The target is acyl-CoA thioester hydrolase, possibly a single domain of it: MFKTTVTPRFGDVDGLKHVNNIVPAIWFEQARNPLFEIFVPDFDLSYEKWNLIMVRTEFDFVGQMYLGMDVEIRSYISKIGNSSFTMYQEAWQNGKLAVKGKAVAVHYDFVNQKSVPIPDSIREKLMEHFIEGID

The starting binder is a nanobody, numbered sequentially along its chain: QVQLVESGGGSVQAGGSLRLSCAASGYIYSIIAMAWFRQAPGKGDERVAVIGSTSGRTNYADSVKGRFTISQDNAKNTVYLQMNSLKPEDTALYYCASLSPQLLKPPEINWGQGTQVTVSS

Folding the sequences together gives this model.
């Protein structure tokens, strides 16, 4: 599991003093970066070397978040398919779960425009962050 | 968009040190990585260092390994390049880049304007 801490900013809240619903999507995107680095460890970002495409994101908003307290983002792998994997993420504030998220990525060859199998070495690294019982 | 502003360039004698800064502003929450590039006169661009914004993992060009160190201060949204044991061949325009995700495309690269480093014999 990866942990990422974010601090809500004044611009993240609406006039009701709640963190805006769009903001957790931004935080979850940032918190996924360490998982993407598993696929691109040298940070080669050329069209020939970049190899992931995001195909789905989902959110469950189960509580409100506020200024003045840090938010902990917990990021896991919940499913590993042949060419795809699902990331499961949670946003926690003051010991309470506020948002759940899922994101599906595909290992992808942008030159040939097709999905490709996840290599076993990468699969092993993804399994280090795996969580059962999601979905 | 991400805006990037470099500073800290200048002239130094061979064997000396400089520290470059790159301040990021704008939509900075989705940045995947920050990098330093250089372009010497009449040469192509070279990526000298990169750092993962969330992980802190680093990668260096062979030409600068052991001499240059990339680091970040997330509270200031700033990345640094510490350049030690400078050589005349390190003379170049140094500029930073940020990497941001895009939907259904490879990440977008945003470029700074650059800061000149000159290393004299």
């Amino acid at each position: 599991m990866f942990k990422t801490t974010v601090t809500p900013r004044f611009g993240d809240v609406d006039g009701l003093k709640h963190v805006n619903n769009i903001v957790p999507a931004i935080w979850f995107e940032q918190a996924r970066n360490p998982l993407f680095e598993i696929f691109v460890p040298d940070f080669d970002l050329s069209y020939e070397k970049w190899n992931l495409i995001m195909v789905r994101t989902e959110f469950d908003f189960v509580g409100q978040m506020y200024l003045g307290m840090d938010v902990e983002i917990r990021s896991y792998i919940s499913k590993i398919g042949n060419s795809s994997f699902t990331m499961y993420q949670e946003a926690w504030q003051n010991g309470k779960l506020a948002v759940k998220g899922k994101a599906v990525a595909v290992h992808y060859d942008f030159v040939n425009q097709k999905s490709v199998p996840i290599p076993d070495s990468i699969r092993e690294k993804l399994m280090e962050h795996f969580i059962e019982g999601i979905d | 968009q991400v805006q990037l502003v470099e500073s800290g360039g200048g002239s130094v004698q061979a064997g000396g040190s400089l520290r470059l800064s790159c301040a990021a502003s704008g939509y900075i929450y989705s940045i995947i990585a920050m990098a330093w590039f250089r372009q010497a006169p009449g040469k192509g661009d070279e990526r000298v260092a990169v750092i993962g914004s969330t992980s802190g993992r680093t990668n260096y060009a062979d030409s600068v390994k052991g001499r240059f160190t990339i680091s970040q201060d997330n509270a200031k949204n700033t990345v640094y390049l510490q350049m030690n044991s400078l050589k005349p061949e390190d003379t170049a325009l140094y500029y930073c880049a940020s990497l941001s995700p895009q939907l259904l495309k490879p990440p977008e690269i945003n470029w700074g304007q650059g800061t000149q480093v000159t290393v004299s014999s």

Every structure and every effect on binding described here is a computed prediction, not a measurement.

## Design 1: G52D

Gly52, in the binder's CDR2, lies close to the target's Glu37 and Phe43 but hardly meets either. Replacing it with aspartate brings a large predicted loss, and the starting design remains the reference.

The variant has no reliable modelled placement on the target, so its contacts cannot be read. There may be too little room for a side chain here, and a carboxylate beside Glu37 could add charge repulsion.

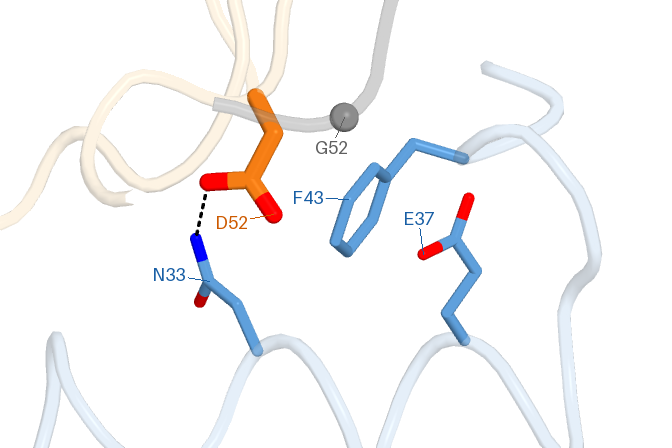
G52D near the target's Asn33, Glu37 and Phe43, with the old side chain in gray, the new one in orange and target residues in blue. Each close-up shows one of several predicted models, with close polar atoms joined by dashes; the text counts only contacts that most of the models share.

## Design 2: S30G/L103Q

The binder's Ser30, in CDR1, rests against Glu29 on a target helix, while Leu103, in CDR3, only grazes the target's Met54. With both replaced, the design is predicted to bind better and becomes the reference.

Gly30 lies lightly along the target's Glu29, Gln30 and Asn33, and Gln103 has no consistent partner. No new contact explains the gain. Glycine might let CDR1 settle more easily against the helix, or glutamine might suit a mostly exposed position, but their contributions cannot be separated.

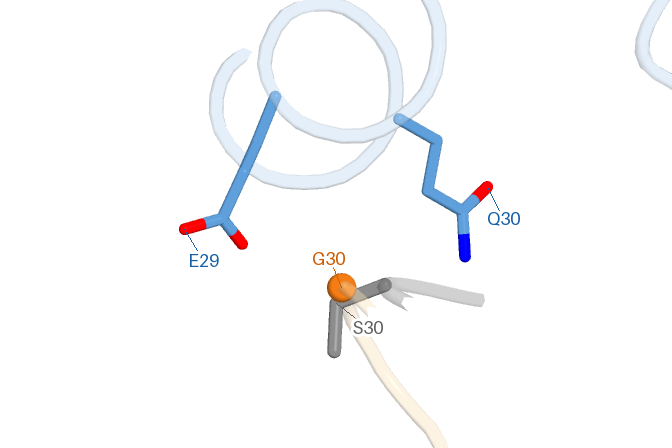
S30G beside the target's Glu29 and Gln30.

## Design 3: T54G

Thr54, in CDR2, hydrogen-bonds to the target's Asn33 and the backbone of Gln30, and leans on Gln30 and Pro34. The predicted loss from removing its side chain is large, so design 2 stays the reference.

Gly54 keeps only faint contact with Asn33 and Pro34, and both hydrogen bonds are gone. Threonine probably suits this helix surface because it offers a hydroxyl and a little nonpolar bulk in one compact side chain.

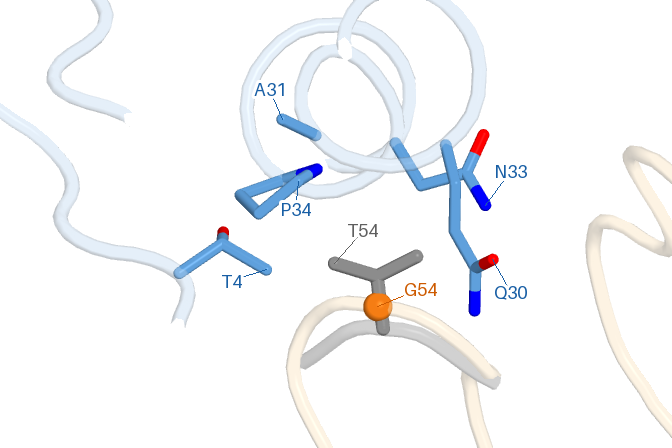
T54G with the target's Gln30, Asn33 and Pro34.

## Design 4: I28T

Ile28, in CDR1, makes only marginal contact with the target's Gln30. Threonine leaves predicted binding essentially unchanged and is not carried forward.

Thr28 has no lasting contact with the target. The position seems peripheral enough for either a nonpolar or a polar branched side chain.

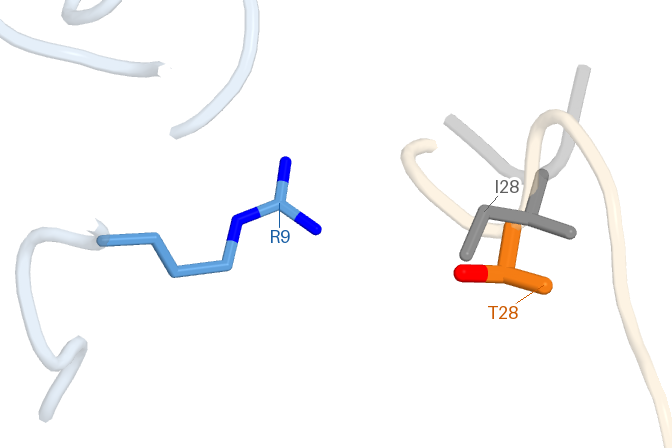
I28T near the target's Arg9.

## Design 5: I31V/G52S

The backbone of the binder's Ile31, in CDR1, hydrogen-bonds to the target's Asn33, and Gly52 sits at the edge of contact with the target's Glu37 and Phe43. The double replacement is predicted to bind much worse and is dropped.

As in design 1, the complex cannot be modelled with confidence. Serine is small and neutral, so a need for glycine's size or backbone freedom at position 52 would fit both results better than charge alone. Valine at position 31 is not tested separately, however, and may share the blame.

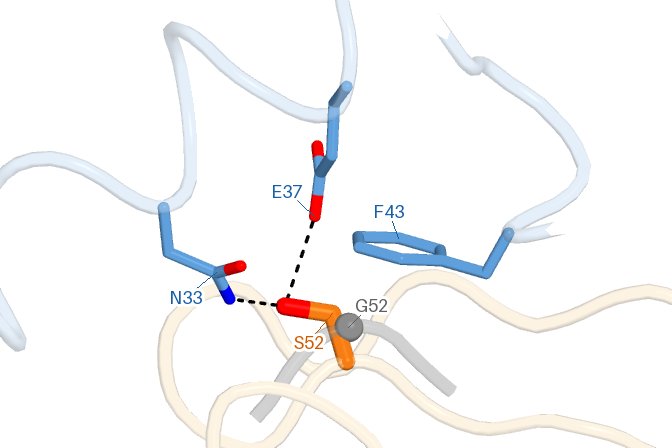
G52S beside the target's Asn33, Glu37 and Phe43.

## Design 6: K105H/P106S

In CDR3, Lys105 brushes the target's Phe110, and Pro106 nestles against three aromatic target residues, Tyr47, Trp50 and Phe110. The result is a predicted loss, and design 2 holds.

His105 makes slight contact with the target's Ile53 and Phe110, while Ser106 keeps Tyr47 and Phe110 but loses Trp50. The binder also shifts: its Tyr29 and Pro101 pick up Gln30 and Trp50 respectively, while its Arg47 and Leu104 no longer rest against Phe43 and Ile53. Proline stiffens a loop and fits well against aromatic faces, so its removal is a plausible cause, though the histidine may also contribute.

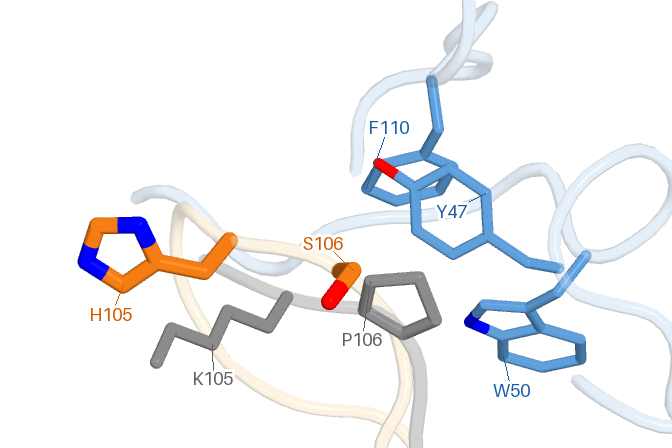
K105H/P106S with the target's Tyr47, Trp50 and Phe110.

## Design 7: I32F

Ile32, in CDR1, lies against the target's Asn33. Phenylalanine in its place gives a predicted gain, and this design becomes the reference.

Phe32 keeps Asn33 and also reaches Phe36 and Glu37 on the helix and Val40, Phe43 and Trp50 in the following loop. The ring appears to fill a largely hydrophobic pocket that isoleucine leaves partly empty. Elsewhere, the backbone of the binder's Tyr29 gains a hydrogen bond to the target's Gln30, and the binder's Pro101 takes over from Pro106 against Trp50.

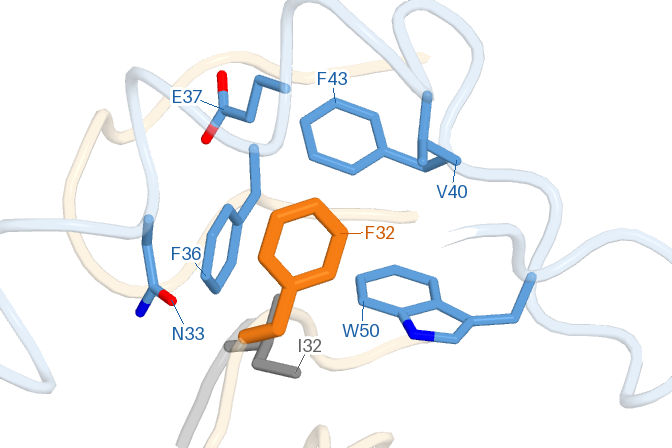
I32F among the target's Asn33, Phe36, Glu37, Val40, Phe43 and Trp50.

## Design 8: Y27N

In the current reference, Tyr27 of CDR1 only skims the target's Glu29. With asparagine there, the design is predicted to bind about as well, and tyrosine is retained.

Asn27 makes no regular contact with the target, while the binder's Gln103 comes to rest on Met54. The aromatic ring at position 27 appears to contribute little in this setting.

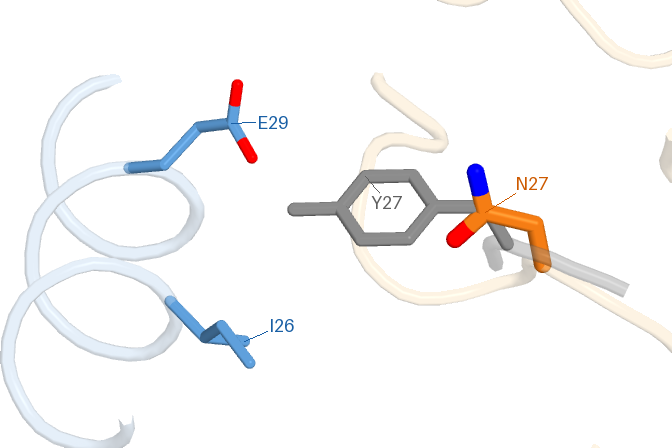
Y27N near the target's Ile26 and Glu29.

## Design 9: A33S

The binder's Ala33, in CDR1, sits against the ring of the target's Phe43. Serine makes no appreciable difference to predicted binding, so design 7 remains the reference.

Ser33 keeps the same contact. It is close to alanine in size, and its hydroxyl seems to be tolerated without finding a partner on the target.

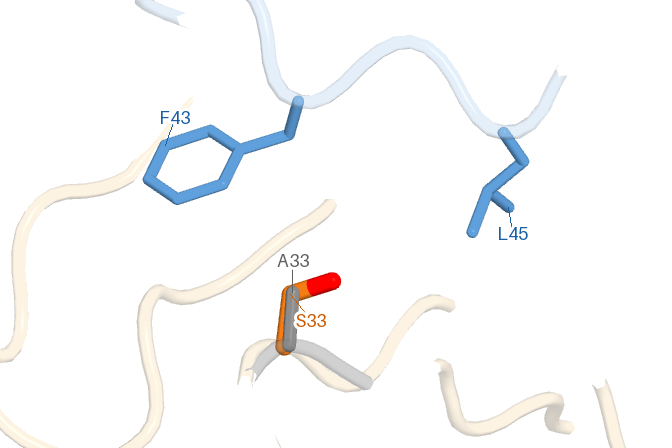
A33S beside the target's Phe43 and Leu45.

## Design 10: F32L

The binder's Phe32 contacts the target's Asn33, Phe36, Glu37, Val40, Phe43 and Trp50. The leucine variant is predicted to bind worse and is set aside.

Leu32 keeps Asn33 and Phe43 and adds Leu45, but loses the rest. Hydrogen bonding to the target's Gln30 rearranges, with new bonds from the binder's Gly30 backbone and Thr54 and none from the Tyr29 backbone. Together with design 7, this suggests that hydrophobicity is not enough and the pocket favors a broad, flat ring.

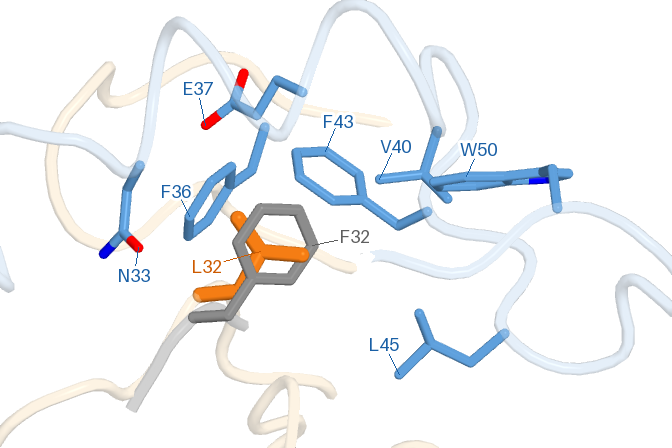
F32L among the target's Asn33, Phe36, Glu37, Val40, Phe43, Leu45 and Trp50.

## Design 11: T54F

The binder's Thr54 holds its hydrogen bonds to the target's Asn33 and Gln30 backbone and touches Pro34. Phenylalanine produces a large predicted loss and is not kept.

Phe54 lies against Pro34 and reaches Thr4 on a target strand, and the binder's Gln103 meets Met54. Both hydrogen bonds of position 54 disappear, however. Since glycine and phenylalanine both fare badly, the well-placed hydroxyl probably matters more than added contact surface.

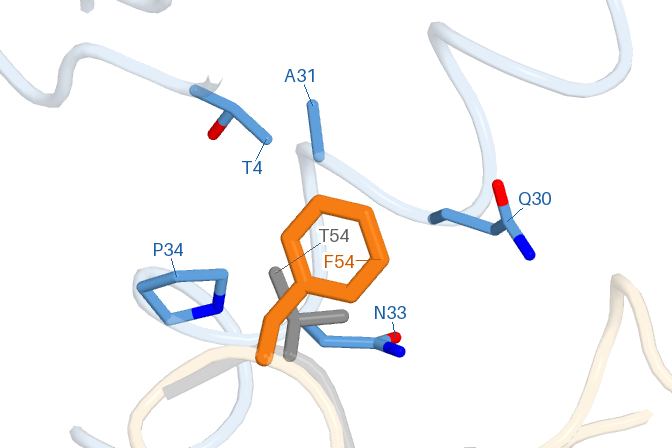
T54F with the target's Thr4, Gln30, Asn33 and Pro34.

## Design 12: F32I/T54Y

Here the binder's Phe32, which occupies the pocket by the target's Phe36, Phe43 and Trp50, returns to isoleucine. Thr54, bonded to the target's Asn33 and Gln30 backbone, becomes tyrosine. This design is predicted to bind far worse, and design 7 stands.

Ile32 reaches only Asn33 and Trp50. Tyr54 contacts Pro34 and Glu37 and bonds to Glu37 through its backbone, but makes neither of threonine's hydrogen bonds. The binder's Tyr27, Ser55 and Asn59 gain interactions, while its Arg57 loses a salt bridge to the target's Glu37 and its Tyr29 and Arg47 each lose a hydrogen bond. Earlier results suggest that both replacements contribute, and tyrosine's hydroxyl is probably too far from the backbone to stand in for threonine's.

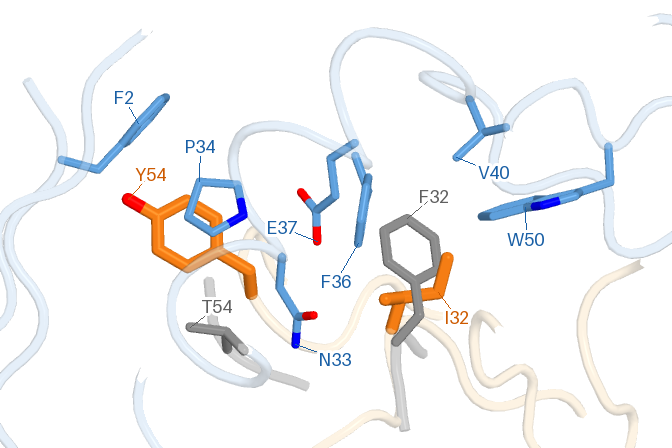
F32I/T54Y with the target's Asn33, Pro34, Phe36, Glu37, Val40 and Trp50.

## Design 13: L104A

Leu104, in CDR3, rests on Ile53 in a target strand. Shortening it to alanine yields a predicted gain, making this design the reference.

Ala104 only grazes the target's Ile53 and Met54. The binder's Ile109 gains contact with the target's Ser46, and the hydrogen bond from the Tyr29 backbone to Gln30 is lost. These changes do not clearly explain the gain, though a smaller side chain may let CDR3 seat more comfortably.

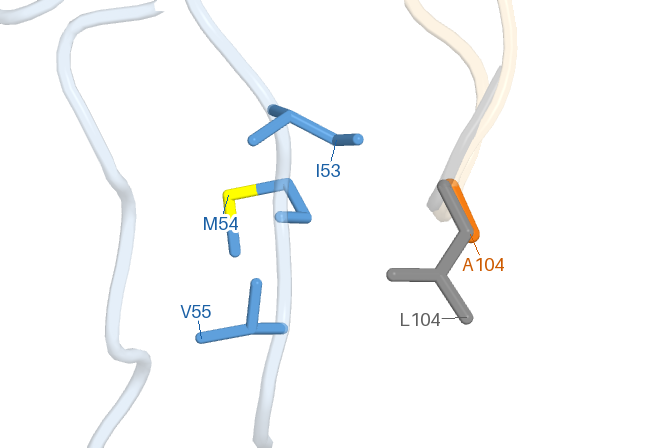
L104A beside the target's Ile53, Met54 and Val55.

## Design 14: N59F/Q102D

Asn59, in CDR2, lightly meets the target's Pro41, Asp42 and Phe43, and Gln102, in CDR3, lightly meets its Met54. A large predicted loss follows their replacement, leaving design 13 as the reference.

Phe59 presses against Asp42 and Phe43, and Asp102 has no stable partner. The binder's Phe32 and Pro107 gain the target's Leu45 and Gln103 gains Met54, but Leu99 loses Trp50, Pro101 loses Phe36, and Tyr27 loses a hydrogen bond to Glu29 seen in this reference. A ring beside Asp42 or a new charge in CDR3 could each disturb the fit, and the pair does not reveal which matters.

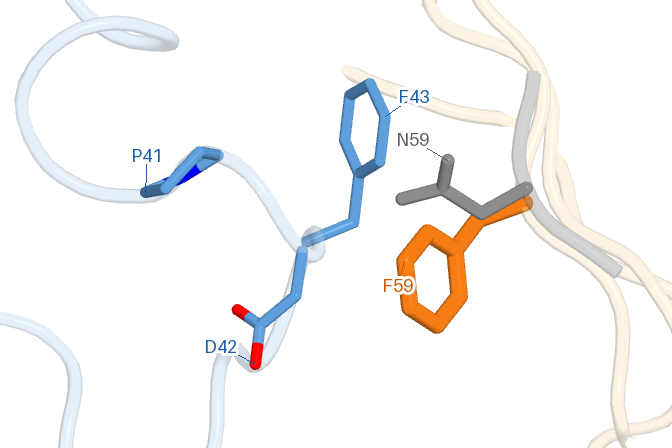
N59F beside the target's Pro41, Asp42 and Phe43.

## Design 15: F32L/I109L

The binder's Phe32 sits in its pocket between the target's helix and loop, and Ile109, in CDR3, touches the target's Ser46. With leucine at both positions, the design is predicted to bind much worse and is discarded.

Leu32 retains only Asn33 and Trp50, and Leu109 moves from Ser46 to Leu45. An underfilled pocket probably accounts for some of the loss, as in design 10. The drop is larger here, but the reference also differs, so the excess cannot be assigned to I109L alone.

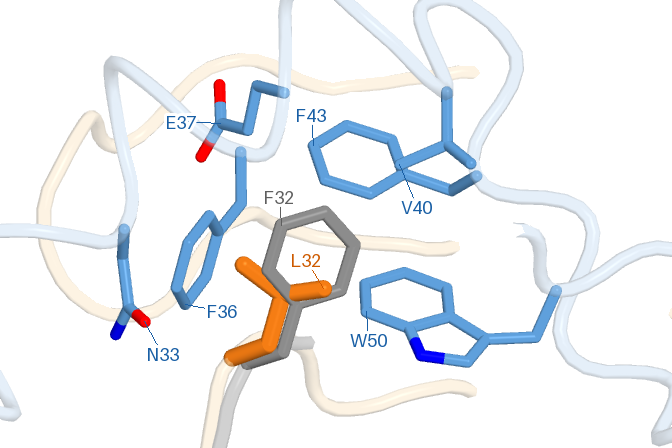
F32L among the target's Asn33, Phe36, Glu37, Val40, Phe43 and Trp50.

## Design 16: Y29K/R57Q

Tyr29, in CDR1, lies against the target's Ile26 and Gln30. Arg57, in CDR2, forms a salt bridge with the target's Glu37, hydrogen-bonds to the Pro41 backbone and contacts Phe43. The predicted loss is large, and neither replacement is kept.

Lys29 still touches Ile26 but brings a positive charge close to the target's Arg9. Gln57 keeps only the Phe43 contact, and the binder's Phe32 loses Val40. Repulsion at one site and lost charge pairing at the other are both plausible causes, with unknown shares.

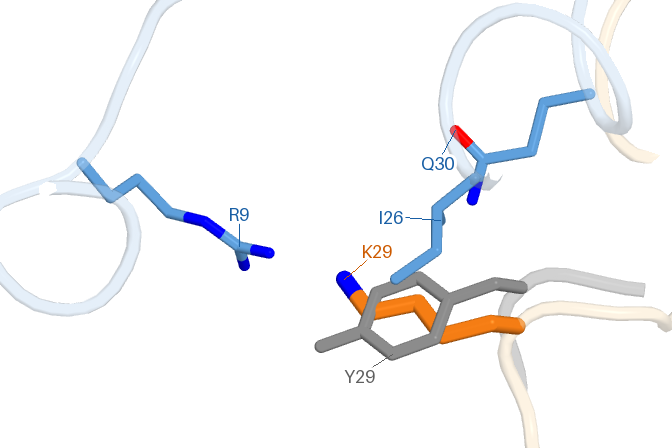
Y29K near the target's Arg9, Ile26 and Gln30.

## The resulting binder

The best overall is design 13, which carries S30G/I32F/L103Q/L104A. It is predicted to bind far better than the starting nanobody, and its interface is modelled with confidence.

Final sequence: QVQLVESGGGSVQAGGSLRLSCAASGYIYGIFAMAWFRQAPGKGDERVAVIGSTSGRTNYADSVKGRFTISQDNAKNTVYLQMNSLKPEDTALYYCASLSPQQAKPPEINWGQGTQVTVSS

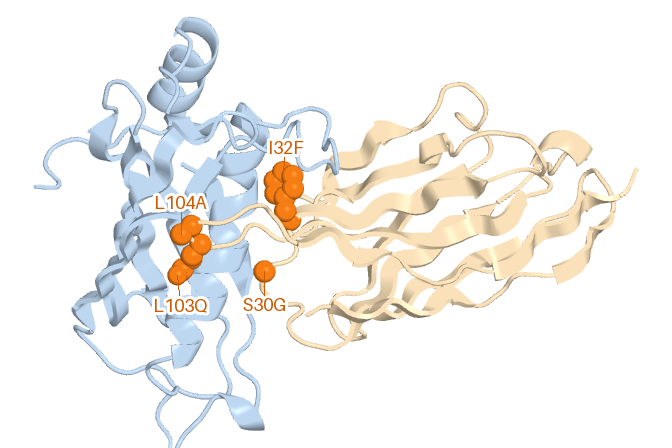
The whole final complex, with the target in pale blue, the binder in pale orange and side chains that differ from the start as orange spheres.

## What the predictions favor

The clearest preferences are at two binder positions. At 32, the predictions favor phenylalanine over isoleucine or leucine, filling the pocket lined by the target's Phe36, Val40, Phe43 and Trp50. At 54, they favor threonine, whose compact hydroxyl-bearing side chain can bond to the target's Asn33 and Gln30 backbone. Glycine and aromatic rings fare badly there.

Around these, the modelled interface has the binder's Arg57 and Ser55 engaging the target's Glu37, framework Arg47 bonding to the backbone of Asp42 and Phe43, and the Ile31 backbone bonding to Asn33. The binder's Ala33 and Val50 lie against Phe43. In CDR3, Leu99, Pro101, Pro106 and Pro107 cover a nonpolar surface formed by the target's Phe36, Leu45, Tyr47, Trp50 and Phe110. These residues seem worth keeping, though most are untested or replaced only in pairs.

The predictions also favor glycine at binder position 52, alanine over leucine at 104, and Gly30 with Gln103 as a pair. Positions 27, 28 and 33 tolerate the small polar residues tried. Adding a side chain at 52 or losing the ring at 32 or the hydroxyl at 54 is best avoided. So, more tentatively, is placing a positive charge near the target's Arg9, removing the one paired with its Glu37, or combining a ring at binder position 59 with an acid at 102.